Biochemist: How does an antibody cover a patch of greasy side chains that is ringed by arginines and lysines? That is the problem posed by this site on a Roadblock/LAMTOR2 domain-containing protein from Vitrella brassicaformis.

The target sequence is: MASSRASQPAMVIDTTSGKILRRDGKFDGDAEAVAAAVGKVVRNTGRMINKAEALHRVTVTFENAEYVILPISKDETRVFKKA

The starting antibody Fv is: VH: EVQLVESGGGLIQPGGSLRLSCAASGLTISAYLMSWVRQAPGKGLEWVSVIYWNGATNYADSVKGRFTISRDNSKNTLYLQMNSLRAEDTAVYYCARGGHYFDSWGQGTLVTVSS VL: DIQMTQSPSSLSASVGDRVTITCQASQDIDFLLNWYQQKPGKAPKLLIYDAYFLHTGVPSRFSGSGSGTDFTFTISSLQPEDIATYYCQQSDSLTPTFGQGTRLEIK

Structural biologist: Nothing here has been made or assayed, so structures and binding effects alike are predictions. Numbering runs sequentially along the heavy chain (HC), light chain (LC) and target. Each candidate is compared with the parent, the best design up to that point.

Biochemist: Take LC Leu32Phe. The leucine, in CDR-L1, packs against target Arg57 and Phe80. Is the variant predicted to bind less well than the parent?

Structural biologist: No, about as well, so the parent stays. Phenylalanine keeps Arg57 and trades Phe80 for target Val68 and Leu70, while HC His100 loses Leu70 and neighbouring LC residues lose some packing. The larger ring seems merely to redistribute contacts.

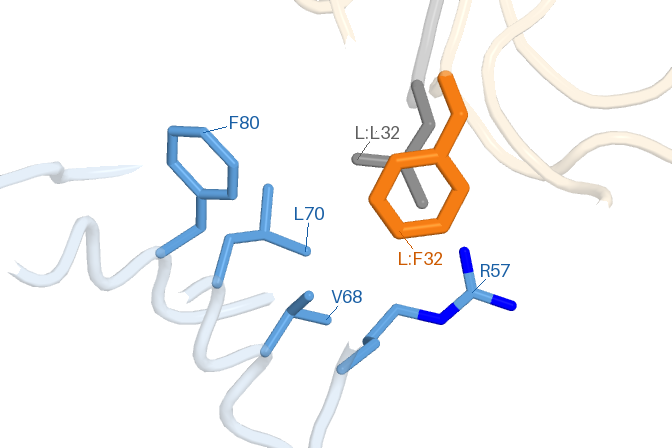
LC Leu32Phe by target Arg57, Val68, Leu70 and Phe80, with the old side chain gray, the new one orange and the target blue. These views use one predicted model apiece and draw its polar contacts as dashes; the description keeps to bonds found in a majority of the models.

Biochemist: In HC Leu33Phe + LC Tyr52Phe, the CDR-H1 leucine rests on target Ile72, and the CDR-L2 tyrosine on target Ala6, Ser7 and Gln8. Does the pair weaken the modelled hold?

Structural biologist: No, it is essentially unaffected, and neither is kept. HC Phe33 only grazes the target around Ile72, and LC Phe52 retains Gln8. Neither extra bulk at HC 33 nor the hydroxyl at LC 52 appears to matter much, though their effects could cancel.

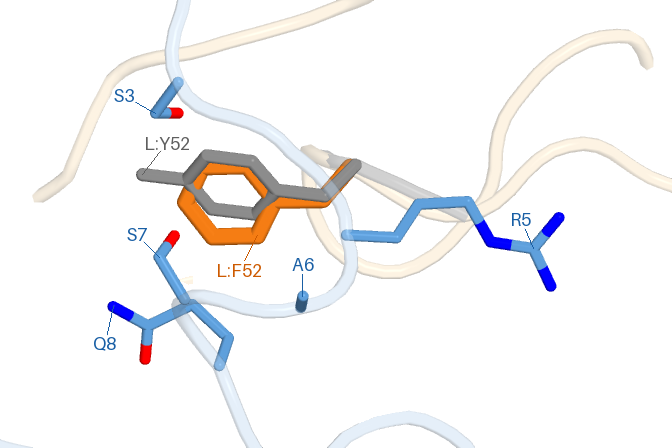
LC Tyr52Phe beside target Arg5, Ala6, Ser7 and Gln8.

Biochemist: LC Tyr52Leu + LC Ser93Tyr changes that tyrosine again, along with a CDR-L3 serine that just brushes target His56. Is predicted binding diminished?

Structural biologist: No, it is about level, and the parent stands. Leu52 touches only target Ala6, and Tyr93 still hardly reaches His56. LC Asp30 gains a salt bridge to target Arg57, while LC Phe53 loses target Gln8. The new ring apparently finds little to grip.

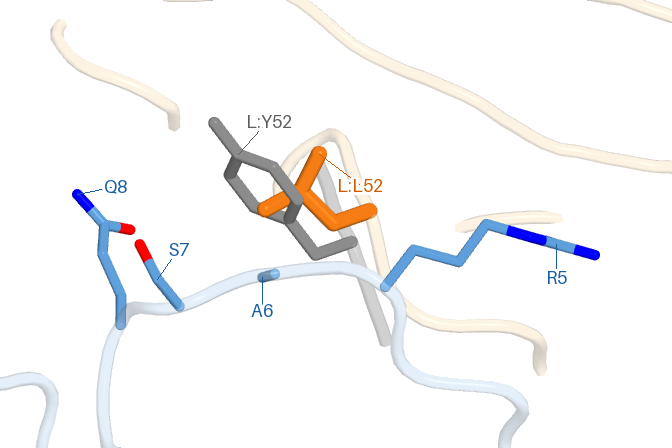
LC Tyr52Leu beside target Arg5, Ala6, Ser7 and Gln8.

Biochemist: LC Asp92Trp replaces a CDR-L3 aspartate that makes a salt bridge and a backbone hydrogen bond to target Arg57. Is this variant expected to bind less well?

Structural biologist: No, it is predicted to bind better and becomes the parent. Trp92 packs on Arg57 and makes backbone hydrogen bonds with both it and target His56. HC Tyr52 and HC His100 lose their hydrogen bonds to His56, and His100 leaves target Leu70. An indole lying against arginine may be worth more than a salt bridge that competes with water.

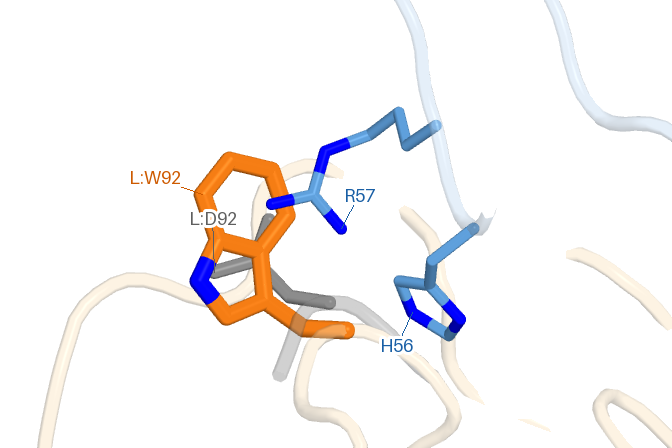
LC Asp92Trp with target His56 and Arg57.

Biochemist: Now LC Tyr52Trp, where the tyrosine currently lies along target Arg5, Ala6 and Ser7. Does it reduce the computed hold?

Structural biologist: No, the hold is much the same, so tyrosine remains. The indole settles on target Ser7 and Gln8, and LC Asp30 picks up packing with target Lys82. This N-terminal stretch may be too mobile to reward a larger ring.

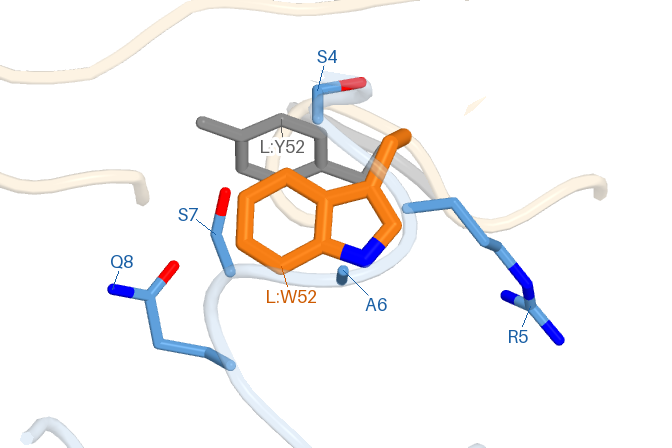
LC Tyr52Trp alongside target Ser4 through Gln8.

Biochemist: HC Ala31, in CDR-H1, bonds backbone to backbone with target Lys74. Is modelled binding diminished in HC Ala31Gln?

Structural biologist: No, it is practically unchanged, and we keep alanine. Glutamine makes the same hydrogen bond, which needs no particular side chain. Elsewhere, HC His100 regains target Leu70 and LC Asp30 packs on target Lys82, while LC Phe53 loses target Phe80.

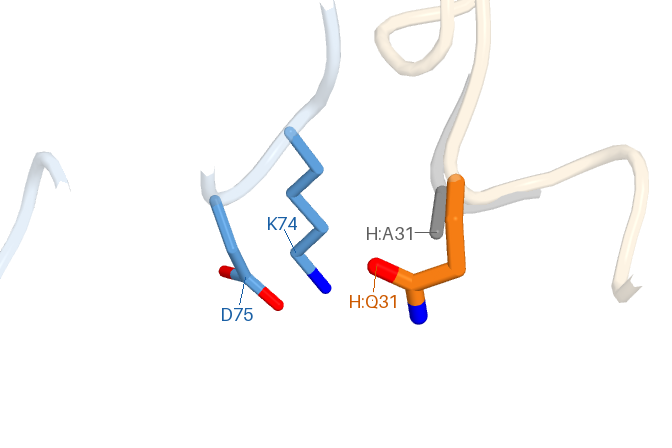
HC Ala31Gln near target Lys74 and Asp75.

Biochemist: Consider LC Asp50Lys + LC Phe53Arg, both in CDR-L2. The aspartate pairs with target Arg78 and touches target Phe80, and the phenylalanine covers target Ala10, Asp24 and Phe80. Is this variant predicted to bind less well?

Structural biologist: Yes, far less well, and it is dropped. No reliable bound arrangement emerges, so I cannot describe new contacts. Plausibly, positive charge facing Arg78 and the loss of aromatic packing both hurt, but their shares cannot be separated.

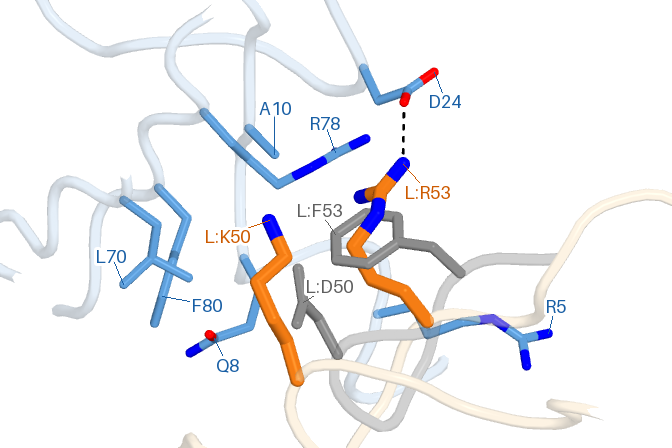
LC Asp50Lys + LC Phe53Arg, with target Ala10, Asp24, Arg78 and Phe80.

Biochemist: In HC Tyr52Arg + LC Phe31Tyr, the CDR-H2 tyrosine sits on target Ala54, and the CDR-L1 phenylalanine on target Val68 and Phe80. Does the pair loosen the predicted hold?

Structural biologist: Yes, the hold is reduced, and the parent stays. HC Arg52 still touches Ala54. LC Tyr31 keeps Phe80 and swaps Val68 for target Lys82, while its neighbours gain some packing. The contacts offer no clear explanation, though either replacement puts a more polar group by a nonpolar surface.

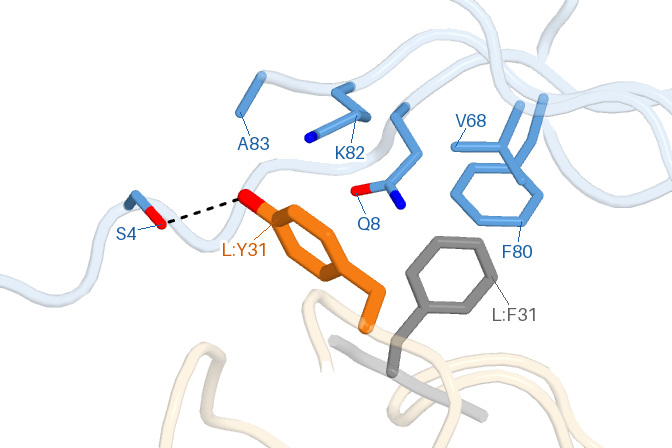
LC Phe31Tyr with target Val68, Phe80 and Lys82.

Biochemist: HC Leu33Pro returns to the leucine on target Ile72. Is computed binding diminished?

Structural biologist: No, it is enhanced, and this is the new parent. Proline keeps Ile72, while HC His100, in CDR-H3, gains packing on target Leu70 and Ile72 and a hydrogen bond to the backbone of target His56. Since the phenylalanine candidate gained nothing, I infer that compactness or rigidity here helps His100 settle.

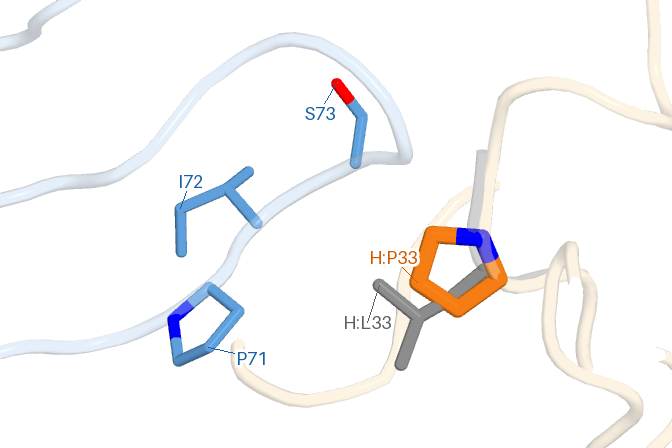
HC Leu33Pro by target Pro71, Ile72 and Ser73.

Biochemist: For LC Phe53Tyr + LC Trp92Asp, the phenylalanine contacts target Ala10, Asp24, Arg78 and Phe80, and the tryptophan lies on target Arg57. Is the variant expected to bind less well than the parent?

Structural biologist: Yes, less well, so neither carries forward. Tyr53 hydrogen-bonds to the backbone of target Gln8 but leaves Arg78. Asp92 recovers its salt bridge but loses the packing and backbone bond to Arg57, and HC Pro33 and HC His100 each lose contact too. Removing tryptophan is the likelier cause, since it helped on its own, but tyrosine may contribute.

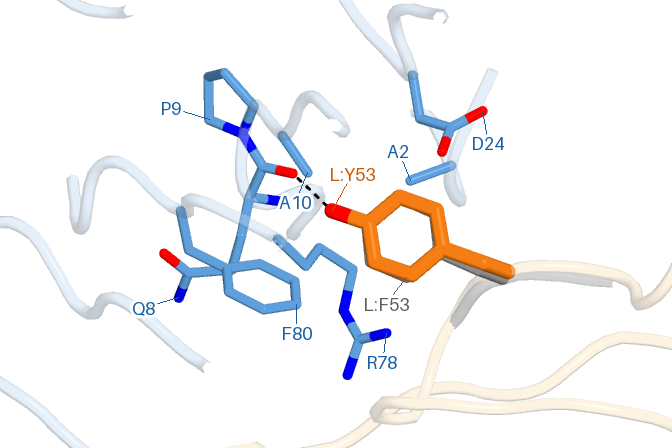
LC Phe53Tyr with target Gln8, Ala10, Asp24, Arg78 and Phe80.

Biochemist: LC Tyr52 now packs only against target Ala6. Does LC Tyr52Ser reduce the modelled hold?

Structural biologist: No, it is about the same, and the parent is retained. Serine skims target Ala6 and Ser7, and HC His100 loses its hydrogen bond to the backbone of target Pro71. With large and small side chains faring alike, LC 52 probably contributes little.

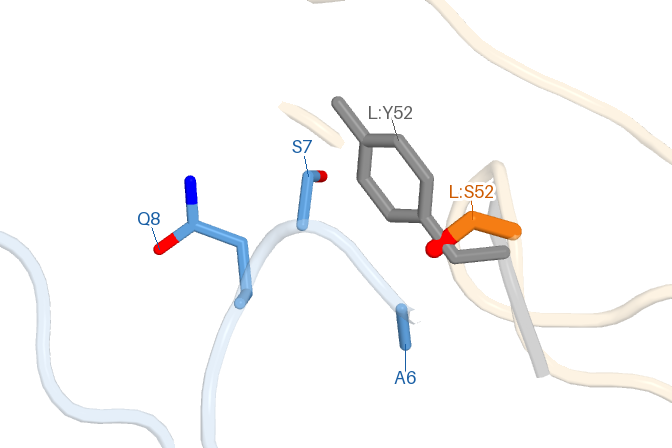
LC Tyr52Ser beside target Ala6, Ser7 and Gln8.

Biochemist: LC Tyr49Lys + LC Leu94Pro replaces a framework tyrosine against target Arg78 and a CDR-L3 leucine against target His56. Is predicted binding diminished?

Structural biologist: No, it is enhanced, and both enter the parent. Pro94 keeps His56, and HC Tyr101 now packs on Arg78. Lys49 sits close to Arg78, a like charge, so the contacts do not readily explain the gain. Proline may stiffen its loop, or removing Tyr49 may make room for Tyr101, but neither replacement is seen alone.

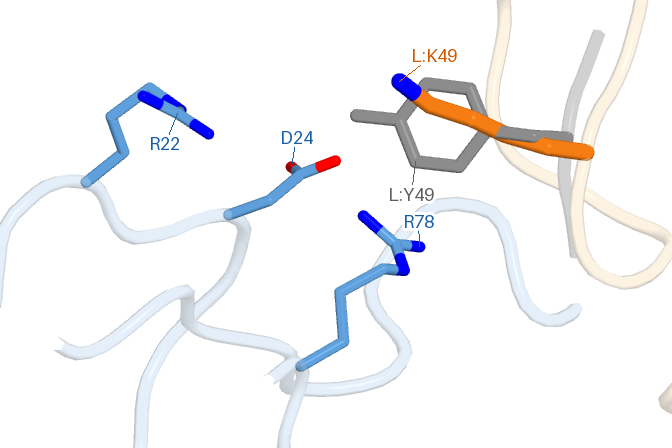
LC Tyr49Lys with target Arg22, Asp24 and Arg78.

Biochemist: LC Ser93 now makes a backbone hydrogen bond to target His56. Is LC Ser93Gly predicted to bind less well?

Structural biologist: No, about equally well, so serine stays. Glycine preserves the bond, suggesting that the side chain is dispensable. LC Pro94 slips off His56, while HC Ala56 gains target Ala54.

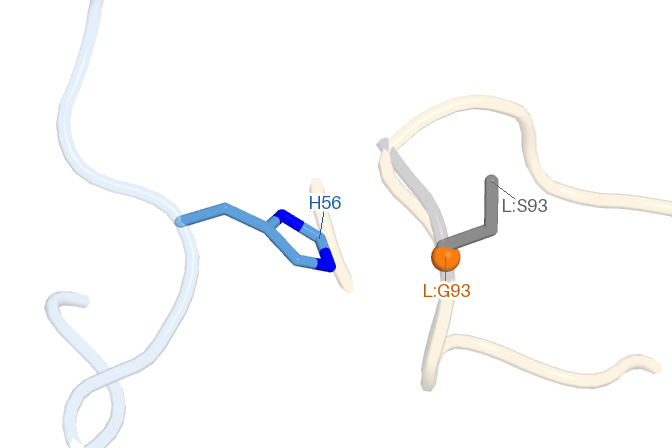
LC Ser93Gly next to target His56.

Biochemist: What about HC Ala31Leu, at the backbone contact with target Lys74? Does it weaken the computed hold?

Structural biologist: No, the hold is essentially unaffected, and the parent is unchanged. Leucine keeps the hydrogen bond and adds packing on Lys74, but leaning on a flexible lysine probably buys little.

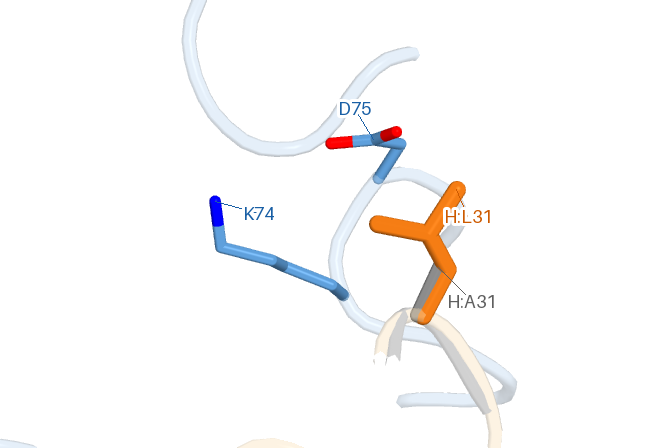
HC Ala31Leu near target Lys74 and Asp75.

Biochemist: LC Ser91, in CDR-L3, also has a backbone hydrogen bond to target His56. Is modelled binding diminished in LC Ser91Gly?

Structural biologist: No, it is roughly unchanged, and serine is kept. The bond survives, presumably because it relies on the main chain. HC Ala56 gains target Ala54, and HC His100 loses target Ile72.

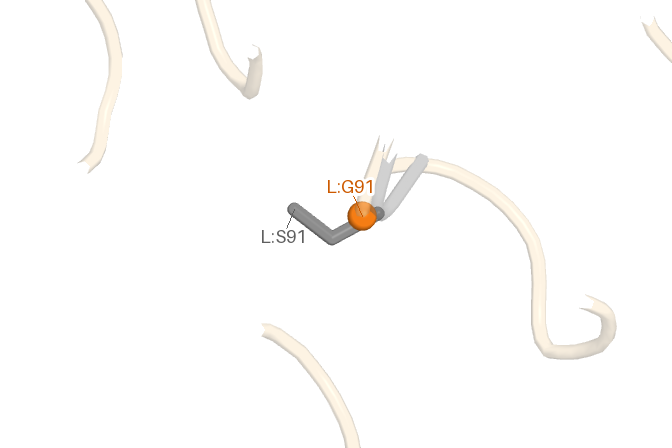
LC Ser91Gly, with no target residue near enough to be drawn.

Biochemist: Which design comes out best overall?

Structural biologist: The one carrying HC Leu33Pro + LC Tyr49Lys + LC Asp92Trp + LC Leu94Pro. It is predicted to bind far better than the start, with a confidently modelled interface.

Its sequence is: VH: EVQLVESGGGLIQPGGSLRLSCAASGLTISAYPMSWVRQAPGKGLEWVSVIYWNGATNYADSVKGRFTISRDNSKNTLYLQMNSLRAEDTAVYYCARGGHYFDSWGQGTLVTVSS VL: DIQMTQSPSSLSASVGDRVTITCQASQDIDFLLNWYQQKPGKAPKLLIKDAYFLHTGVPSRFSGSGSGTDFTFTISSLQPEDIATYYCQQSWSPTPTFGQGTRLEIK

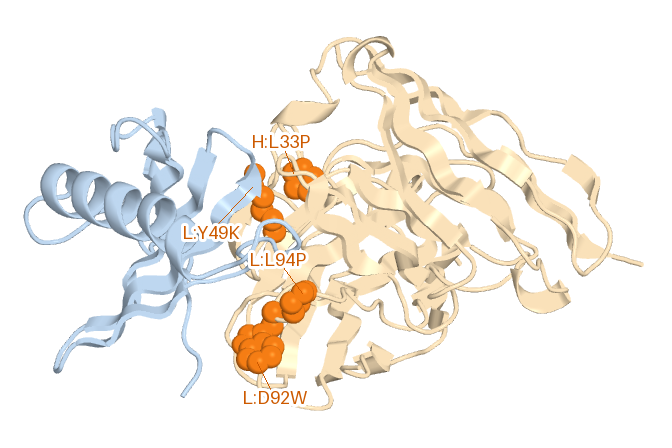
The whole final complex, with the target pale blue, the binder pale orange and side chains that differ from the start as orange spheres.

Biochemist: So what does this target want from a binder?

Structural biologist: The predictions favor tryptophan over aspartate at LC 92, against target Arg57, with the CDR-L3 backbone bonding to target His56. They favor compact proline at HC 33 on target Ile72, where HC His100 also packs while bonding to the backbone of target His56 and Pro71. HC Trp53 covers target Pro71 through Lys74, though it is never varied.

On the strands, the best design keeps hydrophobic LC Phe31, Leu32 and Phe53 over target Val68, Leu70 and Phe80, and acidic LC Asp30 and Asp50 opposite target Lys82 and Arg78. LC Lys49 and Pro94 are supported only as a pair. Side chains seem to matter little at HC 31 and LC 52, 91 and 93.

Above all, the predictions argue against making LC 50 and 53 both basic, and against combining arginine at HC 52 with tyrosine at LC 31. Charge matching alone is a poor guide here, as packing against a basic side chain can be favored over pairing with it.